# Editing a minibinder against a zinc-finger protein

The surface this binder covers joins a helical patch of hydrophobic and acidic side chains to strands that display a phenylalanine, an arginine and accessible backbone. It belongs to a transcription factor zinc-finger domain-containing protein from a Planctomycetota bacterium.

Target sequence: MAKPFLIYVKQCPVCGDGLCRVRVCHDLQRGRLTGCILCDECETVWTDPTLKQKFLRGKVEGTPCCPDCGQSLWEPNSHWADIPEVCLLGWYDSVQIVRKENRDQIV

Starting minibinder, 89 residues: QSENEFMKAGPSILLNMLKEKGIKDIASMLEHKDDFNELMNAMLDFKEELEKKKGSGLSLKEIFKEMLKDEELRKMLENFLSRVKEAAQ

Here is the predicted structure of the unmutated complex.
């Protein structure tokens, strides 16, 4: 049984309680994986790990949406990134990686 | 956060080993995410056991040096690299 990893940028600057984590979307129209940063508590969305560009239309009808493909960040098209996906997105140097079970030791 | 520092170094080493074996594309690793995660968890478990025996003051270099001496980890690493290489062909 593989123990999952928690991959995150930092504590959410909007809500203070969540972590800004890497979210992956499968863009079916372009046939590629794309990504964004999503707070796992308040669901604020950013376009990249700098957290400088908040996606202002990050929710449609209360659902967080991908800035690139417009699809829901829930559902089968999207998932929290694994390490190879973070590397493919080019964001490996921008994240911290710990075992998910150790989340309570963050901050 | 020594766990984070270790996790940042490990994948880089594995990627370099794959490149030395002629595997150029990280996308090949996406087909083996579970194997990759299993290997990283085994490496992290080894680090934790080593720190119980020798103390938590070991550098990353010292930890990786000890990992390369461990037969079980070497077998897991070789199996992972073999699977990724075979899939890339």
């Amino acid at each position: 049984m593989a123990k999952p990893f928690l991959i995150y940028v930092k504590q959410c600057p909007v809500c203070g309680d969540g972590l800004c984590r890497v979210r992956v979307c499968h863009d079916l129209q372009r046939g590629r994986l794309t990504g964004c940063i999503l707070c796992d508590e308040c669901e604020t969305v950013w376009t990249d790990p700098t957290l400088k560009q908040k996606f202002l239309r990050g929710k449609v009808e209360g659902t967080p949406c991908c800035p690139d493909c417009g699809q829901s960040l829930w559902e089968p098209n999207s998932h929290w990134a694994d390490i190879p996906e973070v590397c493919l997105l080019g964001w490996y140097d921008s994240v911290q990686i710990v075992r998910k079970e150790n989340r309570d030791q963050i901050v | 956060q020594s766990e984070n520092e270790f996790m940042k170094a490990g994948p880089s080493i594995l990627l370099n080993m794959l490149k030395e074996k002629g595997i150029k594309d990280i996308a090949s690793m996406l087909e083996h995410k579970d194997d990759f995660n299993e290997l990283m968890n085994a490496m992290l478990d080894f680090k934790e056991e080593l720190e119980k025996k020798k103390g938590s003051g070991l550098s990353l270099k010292e930890i990786f040096k000890e990992m390369l001496k461990d037969e079980e980890l070497r077998k897991m690493l070789e199996n992972f690299l073999s699977r990724v290489k075979e899939a890339a062909q």

All structures and outcomes here are computed, and none has been checked by experiment. Each mutant is made from and compared with the working design, the best so far. Residues belong to the binder unless marked as the target's.

## Mutant 1

Q: What do Q1D and E3Q do?

A: They are computed to be neutral and are not kept. The terminal residue loses a faint contact with target V98. In helix 1, E3 hydrogen-bonds to target N102 and the target R99 backbone, while Q3 only grazes them, suggesting these bonds are dispensable.

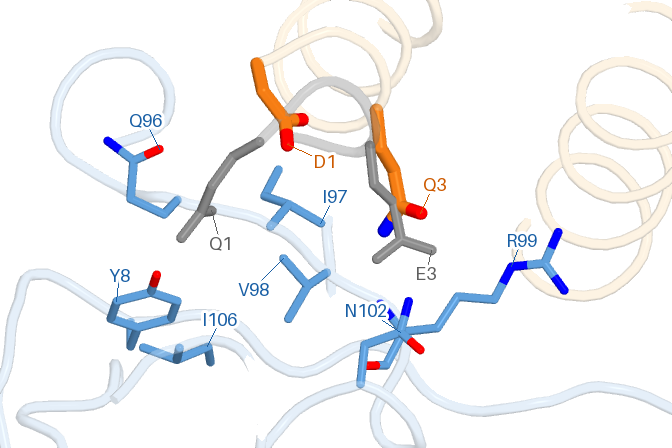
Q1D and E3Q near target V98, R99 and N102, with old side chains gray, new ones orange and target residues blue. Throughout, dashed lines are the polar contacts of just the one model drawn; the text counts only contacts that most of the models share.

## Mutant 2

Q: How do K8H, L30F and L44R fare?

A: The set is computed to be strongly unfavorable. K8 lies against target Y92, L30 in helix 2 against target P84 and E85, and L44 in helix 3 against target F5 and R99. The mutant has no reliable pose, but R44 might repel the target arginine.

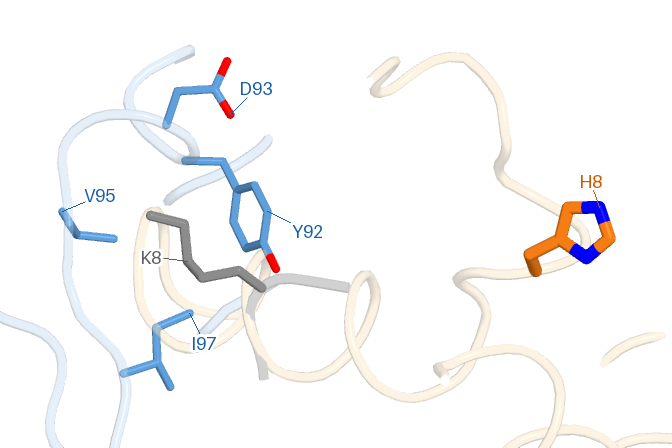
K8H overlaid on the working design's pose, near target Y92 and V95.

## Mutant 3

Q: What about E3L with K8D?

A: This pair is computed to be unfavorable. Both original residues hydrogen-bond to target backbone, E3 at target R99 and K8 at target V95. The new contacts are uncertain, though neither replacement side chain normally donates a hydrogen bond as lysine does.

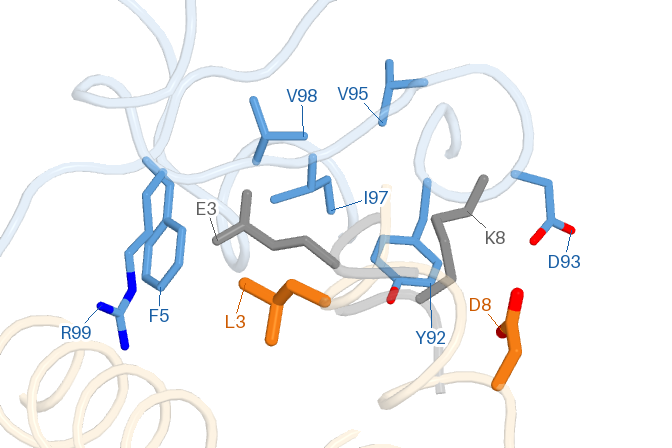
E3L and K8D overlaid on the working design's pose, near target V95 and R99.

## Mutant 4

Q: Do L30M and M40F make a difference?

A: The computed result is about level, so the working design stays. M30 adds packing with target L88, and F40 reaches target I83 as well as target F5. These gains may be offset as E3 loses hydrogen bonds and D34 nears the like-charged target D82.

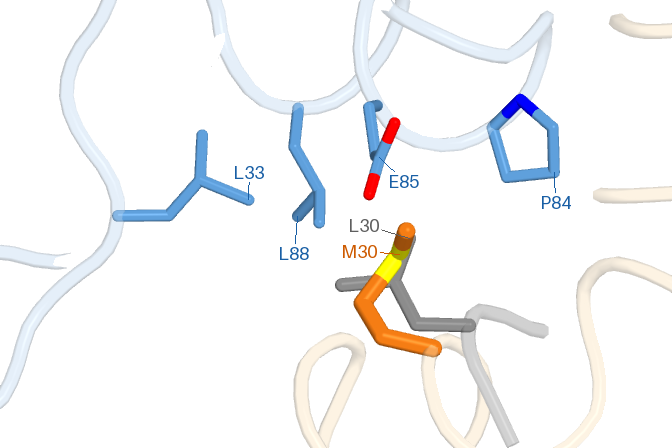
L30M beside target P84, E85 and L88.

## Mutant 5

Q: What follows from A9S, I26N and K33P?

A: They are computed to be unfavorable. A9 only brushes target Y92, but I26 covers target C87 and L88, and K33 forms salt bridges with target D82 and E85. The mutant's placement is unclear; proline removes the charge and may distort helix 3.

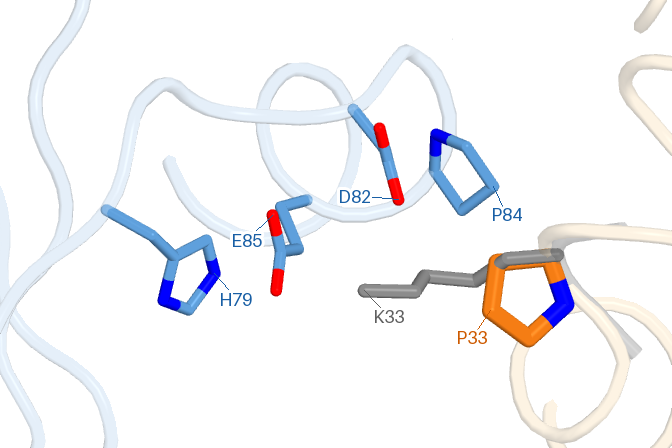
K33P beside target D82 and E85.

## Mutant 6

Q: How does the design take N4F, N37M and M40W?

A: The combination is computed to be unfavorable, with no dependable pose. N4 hydrogen-bonds to the target I97 backbone, which a phenyl ring cannot do. N37 and M40 both touch target F5, where larger side chains may crowd.

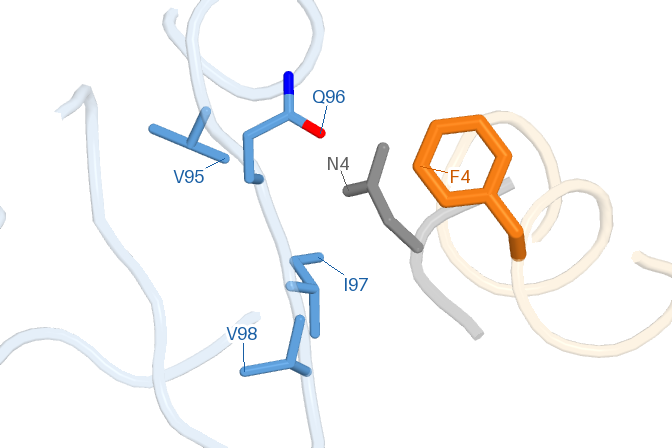
N4F beside target Q96 and I97.

## Mutant 7

Q: What happens with P11K, M29F and L44Q?

A: Their effect is computed to be strongly unfavorable. P11 meets target Y92, M29 skims target P84, and L44 rests on target F5 and R99. No trustworthy pose emerges, but polar residues at 11 and 44 plausibly weaken hydrophobic packing.

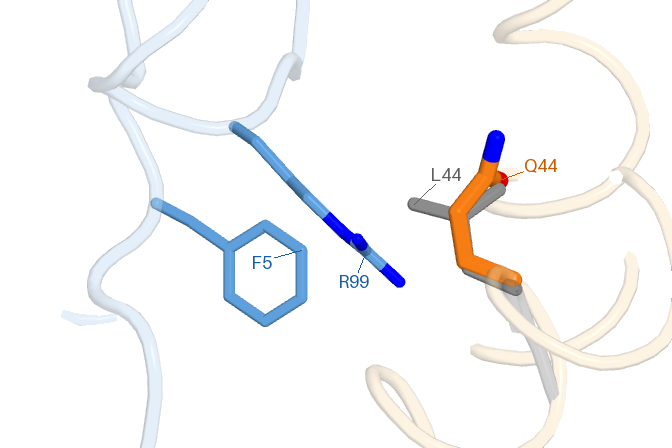
L44Q overlaid on the working design's pose, near target F5 and R99.

## Mutant 8

Q: And M7I, M29Q and L30F?

A: These are computed to be highly unfavorable, leaving the interface unresolved. M7 spans target F5 and I97, while M29 and L30 face target P84. Branched isoleucine may lack methionine's reach, although L30F, shared with mutant 2, could also be responsible.

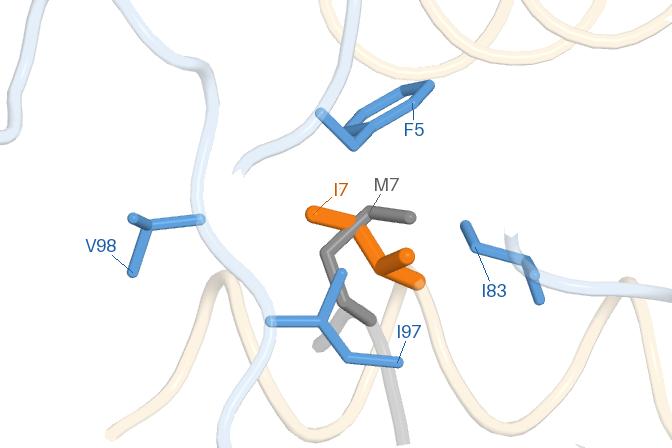
M7I among target F5, I83 and I97.

## Mutant 9

Q: Where do E3K, N4V and N37Q lead?

A: The mutant is computed to be strongly unfavorable and cannot be placed with confidence. K3 may repel target R99, valine's side chain cannot hydrogen-bond to target I97, and Q37 lengthens a residue already touching target F5.

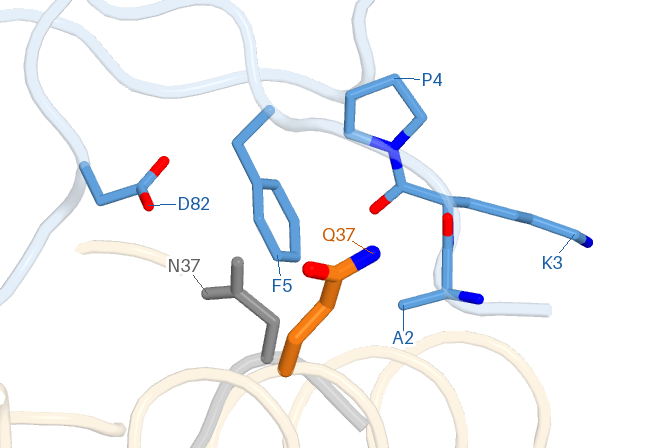
N37Q overlaid on the working design's pose, near target P4 and F5.

## Mutant 10

Q: What is the effect of N4D and L30W?

A: It is computed to be unfavorable, and the new contacts are uncertain. Aspartate resembles N4 in shape but lacks its amide donor, which may matter at the target I97 backbone. Tryptophan may be too bulky against target P84 and E85.

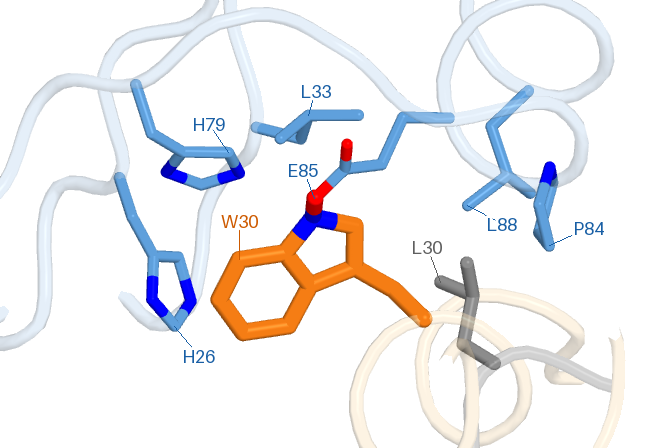
L30W near target P84, E85 and L88.

## Mutant 11

Q: How do N4P and F36Y compare with the working design?

A: They are computed to be far less favorable, with no settled pose. Proline removes the amide facing target I97. F36, in helix 3, sits against target I83 and P84, where an added hydroxyl might be buried without a partner.

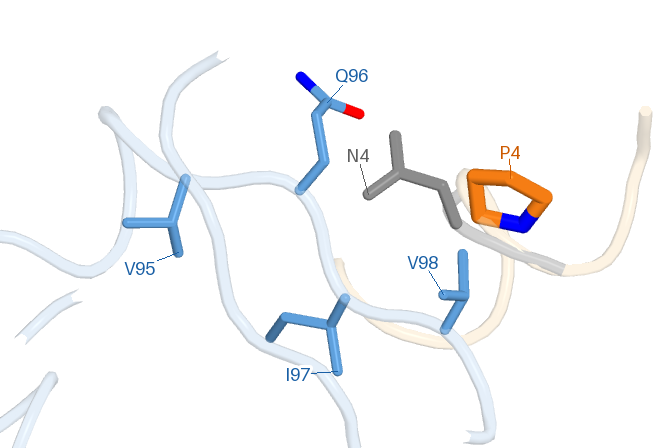
N4P beside target Q96 and I97.

## Mutant 12

Q: What do S12K and N41L bring?

A: The pair is computed to be favorable and enters the working design. S12 has no lasting target contact, whereas K12 lies against target Y92. In helix 3, N41 hydrogen-bonds to target K3 and R99; L41 gives up those bonds and packs with target P4, F5 and R99. Better nonpolar coverage may explain the gain, though neither edit is tested alone.

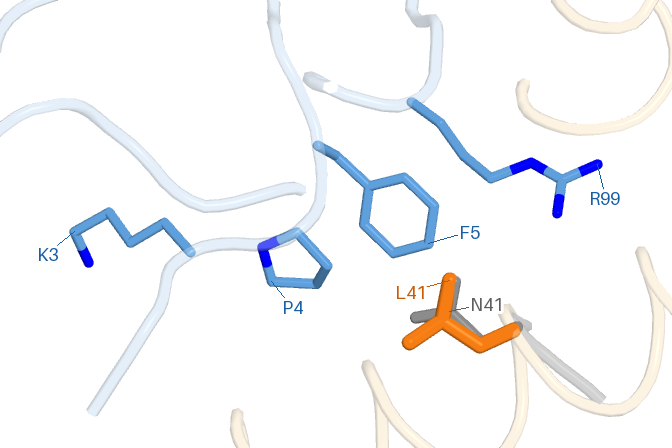
N41L among target K3, P4, F5 and R99.

## Mutant 13

Q: Do E31A and L73M matter?

A: They are computed to be unfavorable. Neither position, in helix 2 or helix 5, holds a steady target contact before or after, so the contacts do not explain this result.

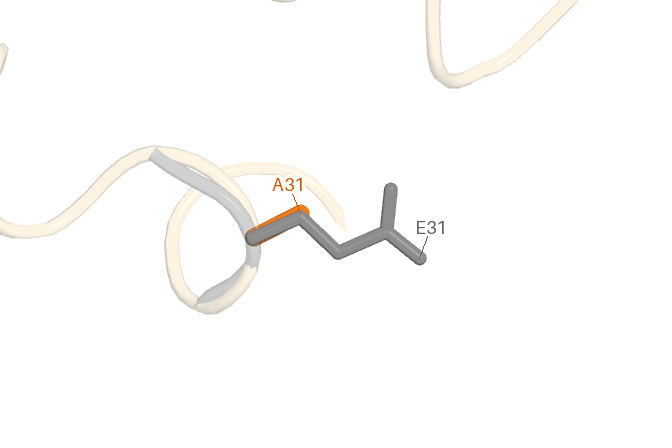
E31A, with no target residue close enough to draw.

## Mutant 14

Q: What comes of E3P, K12R and L44R?

A: The outcome is computed to be strongly unfavorable. In the working design, E3 forms a salt bridge with target R99, L44 leans on that same arginine, and K12 meets target Y92. The mutant's pose is doubtful, but removing an acid and adding a base near target R99 could cause repulsion.

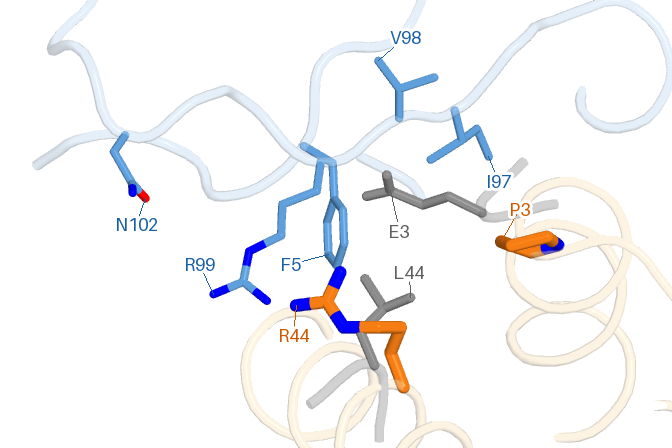
E3P and L44R around target F5 and R99.

## Mutant 15

Q: How about N4L, L30V and N37G?

A: Together they are computed to be very unfavorable, with no reliable placement. Position 4 loses its polar group, valine may fall short of L30's contacts with target P84, E85 and L88, and glycine removes the side chain covering target P4 and F5.

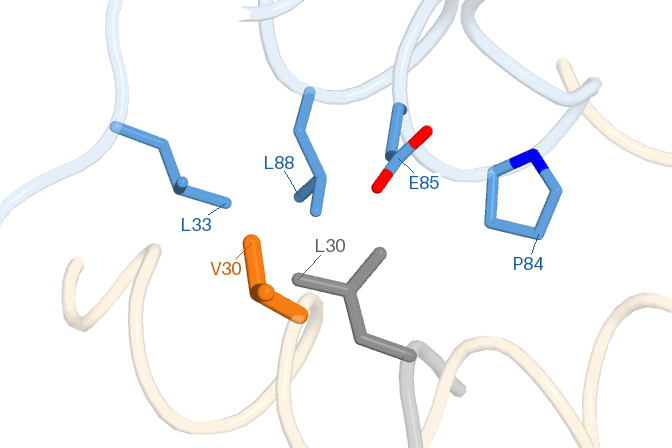
L30V facing target P84, E85 and L88.

## Mutant 16

Q: What changes with D34F and E48S?

A: The edits are computed to be roughly neutral and are left behind. Position 34's contact with target M1 fades, E48's salt bridge to target R99 disappears, and N4 and K8 lose some contacts. That bridge appears to be optional.

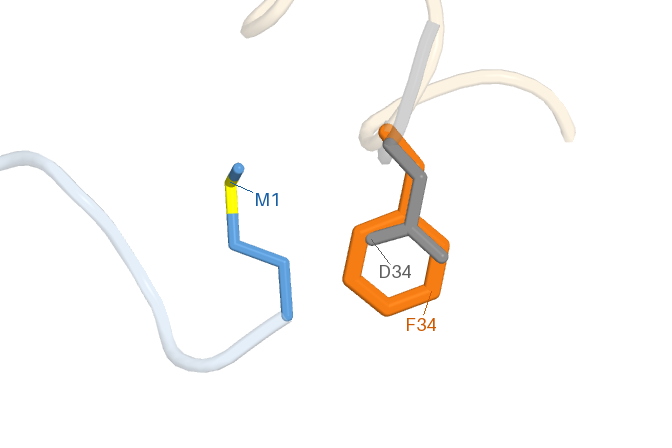
D34F beside target M1.

## Mutant 17

Q: How do E3W, N4M and K12Y turn out?

A: They are computed to be strongly unfavorable. They remove the acid paired with target R99 and the amide facing target I97, and replace the lysine on target Y92. With the pose unresolved, lost polar contacts and added bulk are both possible causes.

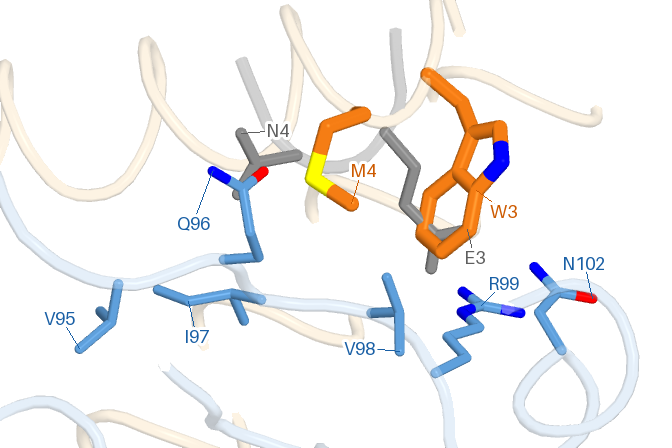
E3W and N4M along target Q96, I97 and R99.

## Mutant 18

Q: What results from N4S, P11I and I26P?

A: The trio is computed to be strongly favorable and is carried forward. S4 retains the hydrogen bond to the target I97 backbone and adds one to target Q96. P11 touches target I83 in the preceding design, while I11 covers both target I83 and Y92 and may regularize helix 1. In the loop, I26 meets target P84 and C87, whereas P26 meets target C87 and L88. L15 also gains packing with target Y92 as K8 loses it. No single edit can be given the credit.

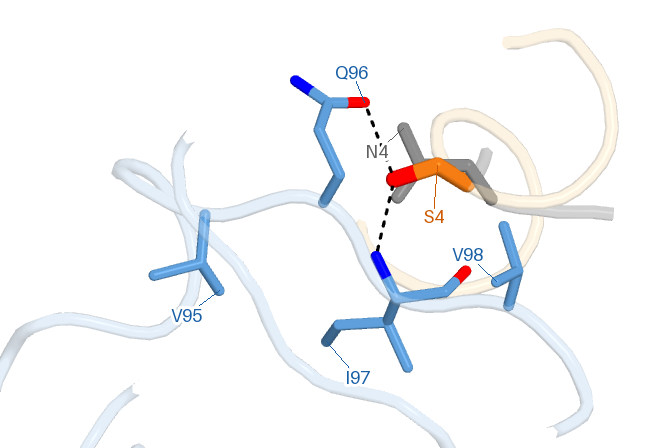
N4S beside target Q96 and I97.

## What this target wants

The best design overall is mutant 18, which carries N4S, P11I, S12K, I26P and N41L. It is computed to be far more favorable than the start, with a confidently predicted interface.

Final sequence: QSESEFMKAGIKILLNMLKEKGIKDPASMLEHKDDFNELMLAMLDFKEELEKKKGSGLSLKEIFKEMLKDEELRKMLENFLSRVKEAAQ

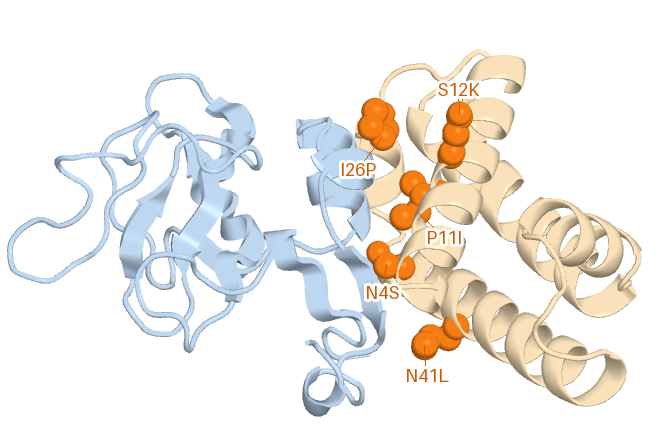
The final complex, with the target pale blue, the binder pale orange and side chains that differ from the start as orange spheres.

The predictions favor broad hydrophobic coverage. M7, M40, L41 and L44 surround target F5, while I11, L15 and the long side chain of K12 cover target Y92. P26, L30 and F36 fit the target helix from I83 to L88, with methionine tolerated at binder position 30.

Around this core, they favor matched polar partners: a small hydrogen-bonding residue at position 4 for target Q96 and I97, K8 for the target V95 backbone, and K33 for target D82 and E85. The acids facing target R99 appear less essential.

Since edits always come in groups, the cautions are inferences. The predictions argue against arginine or glutamine at 44, aromatic residues or valine at 30, nonpolar residues or aspartate at 4, and proline at 33.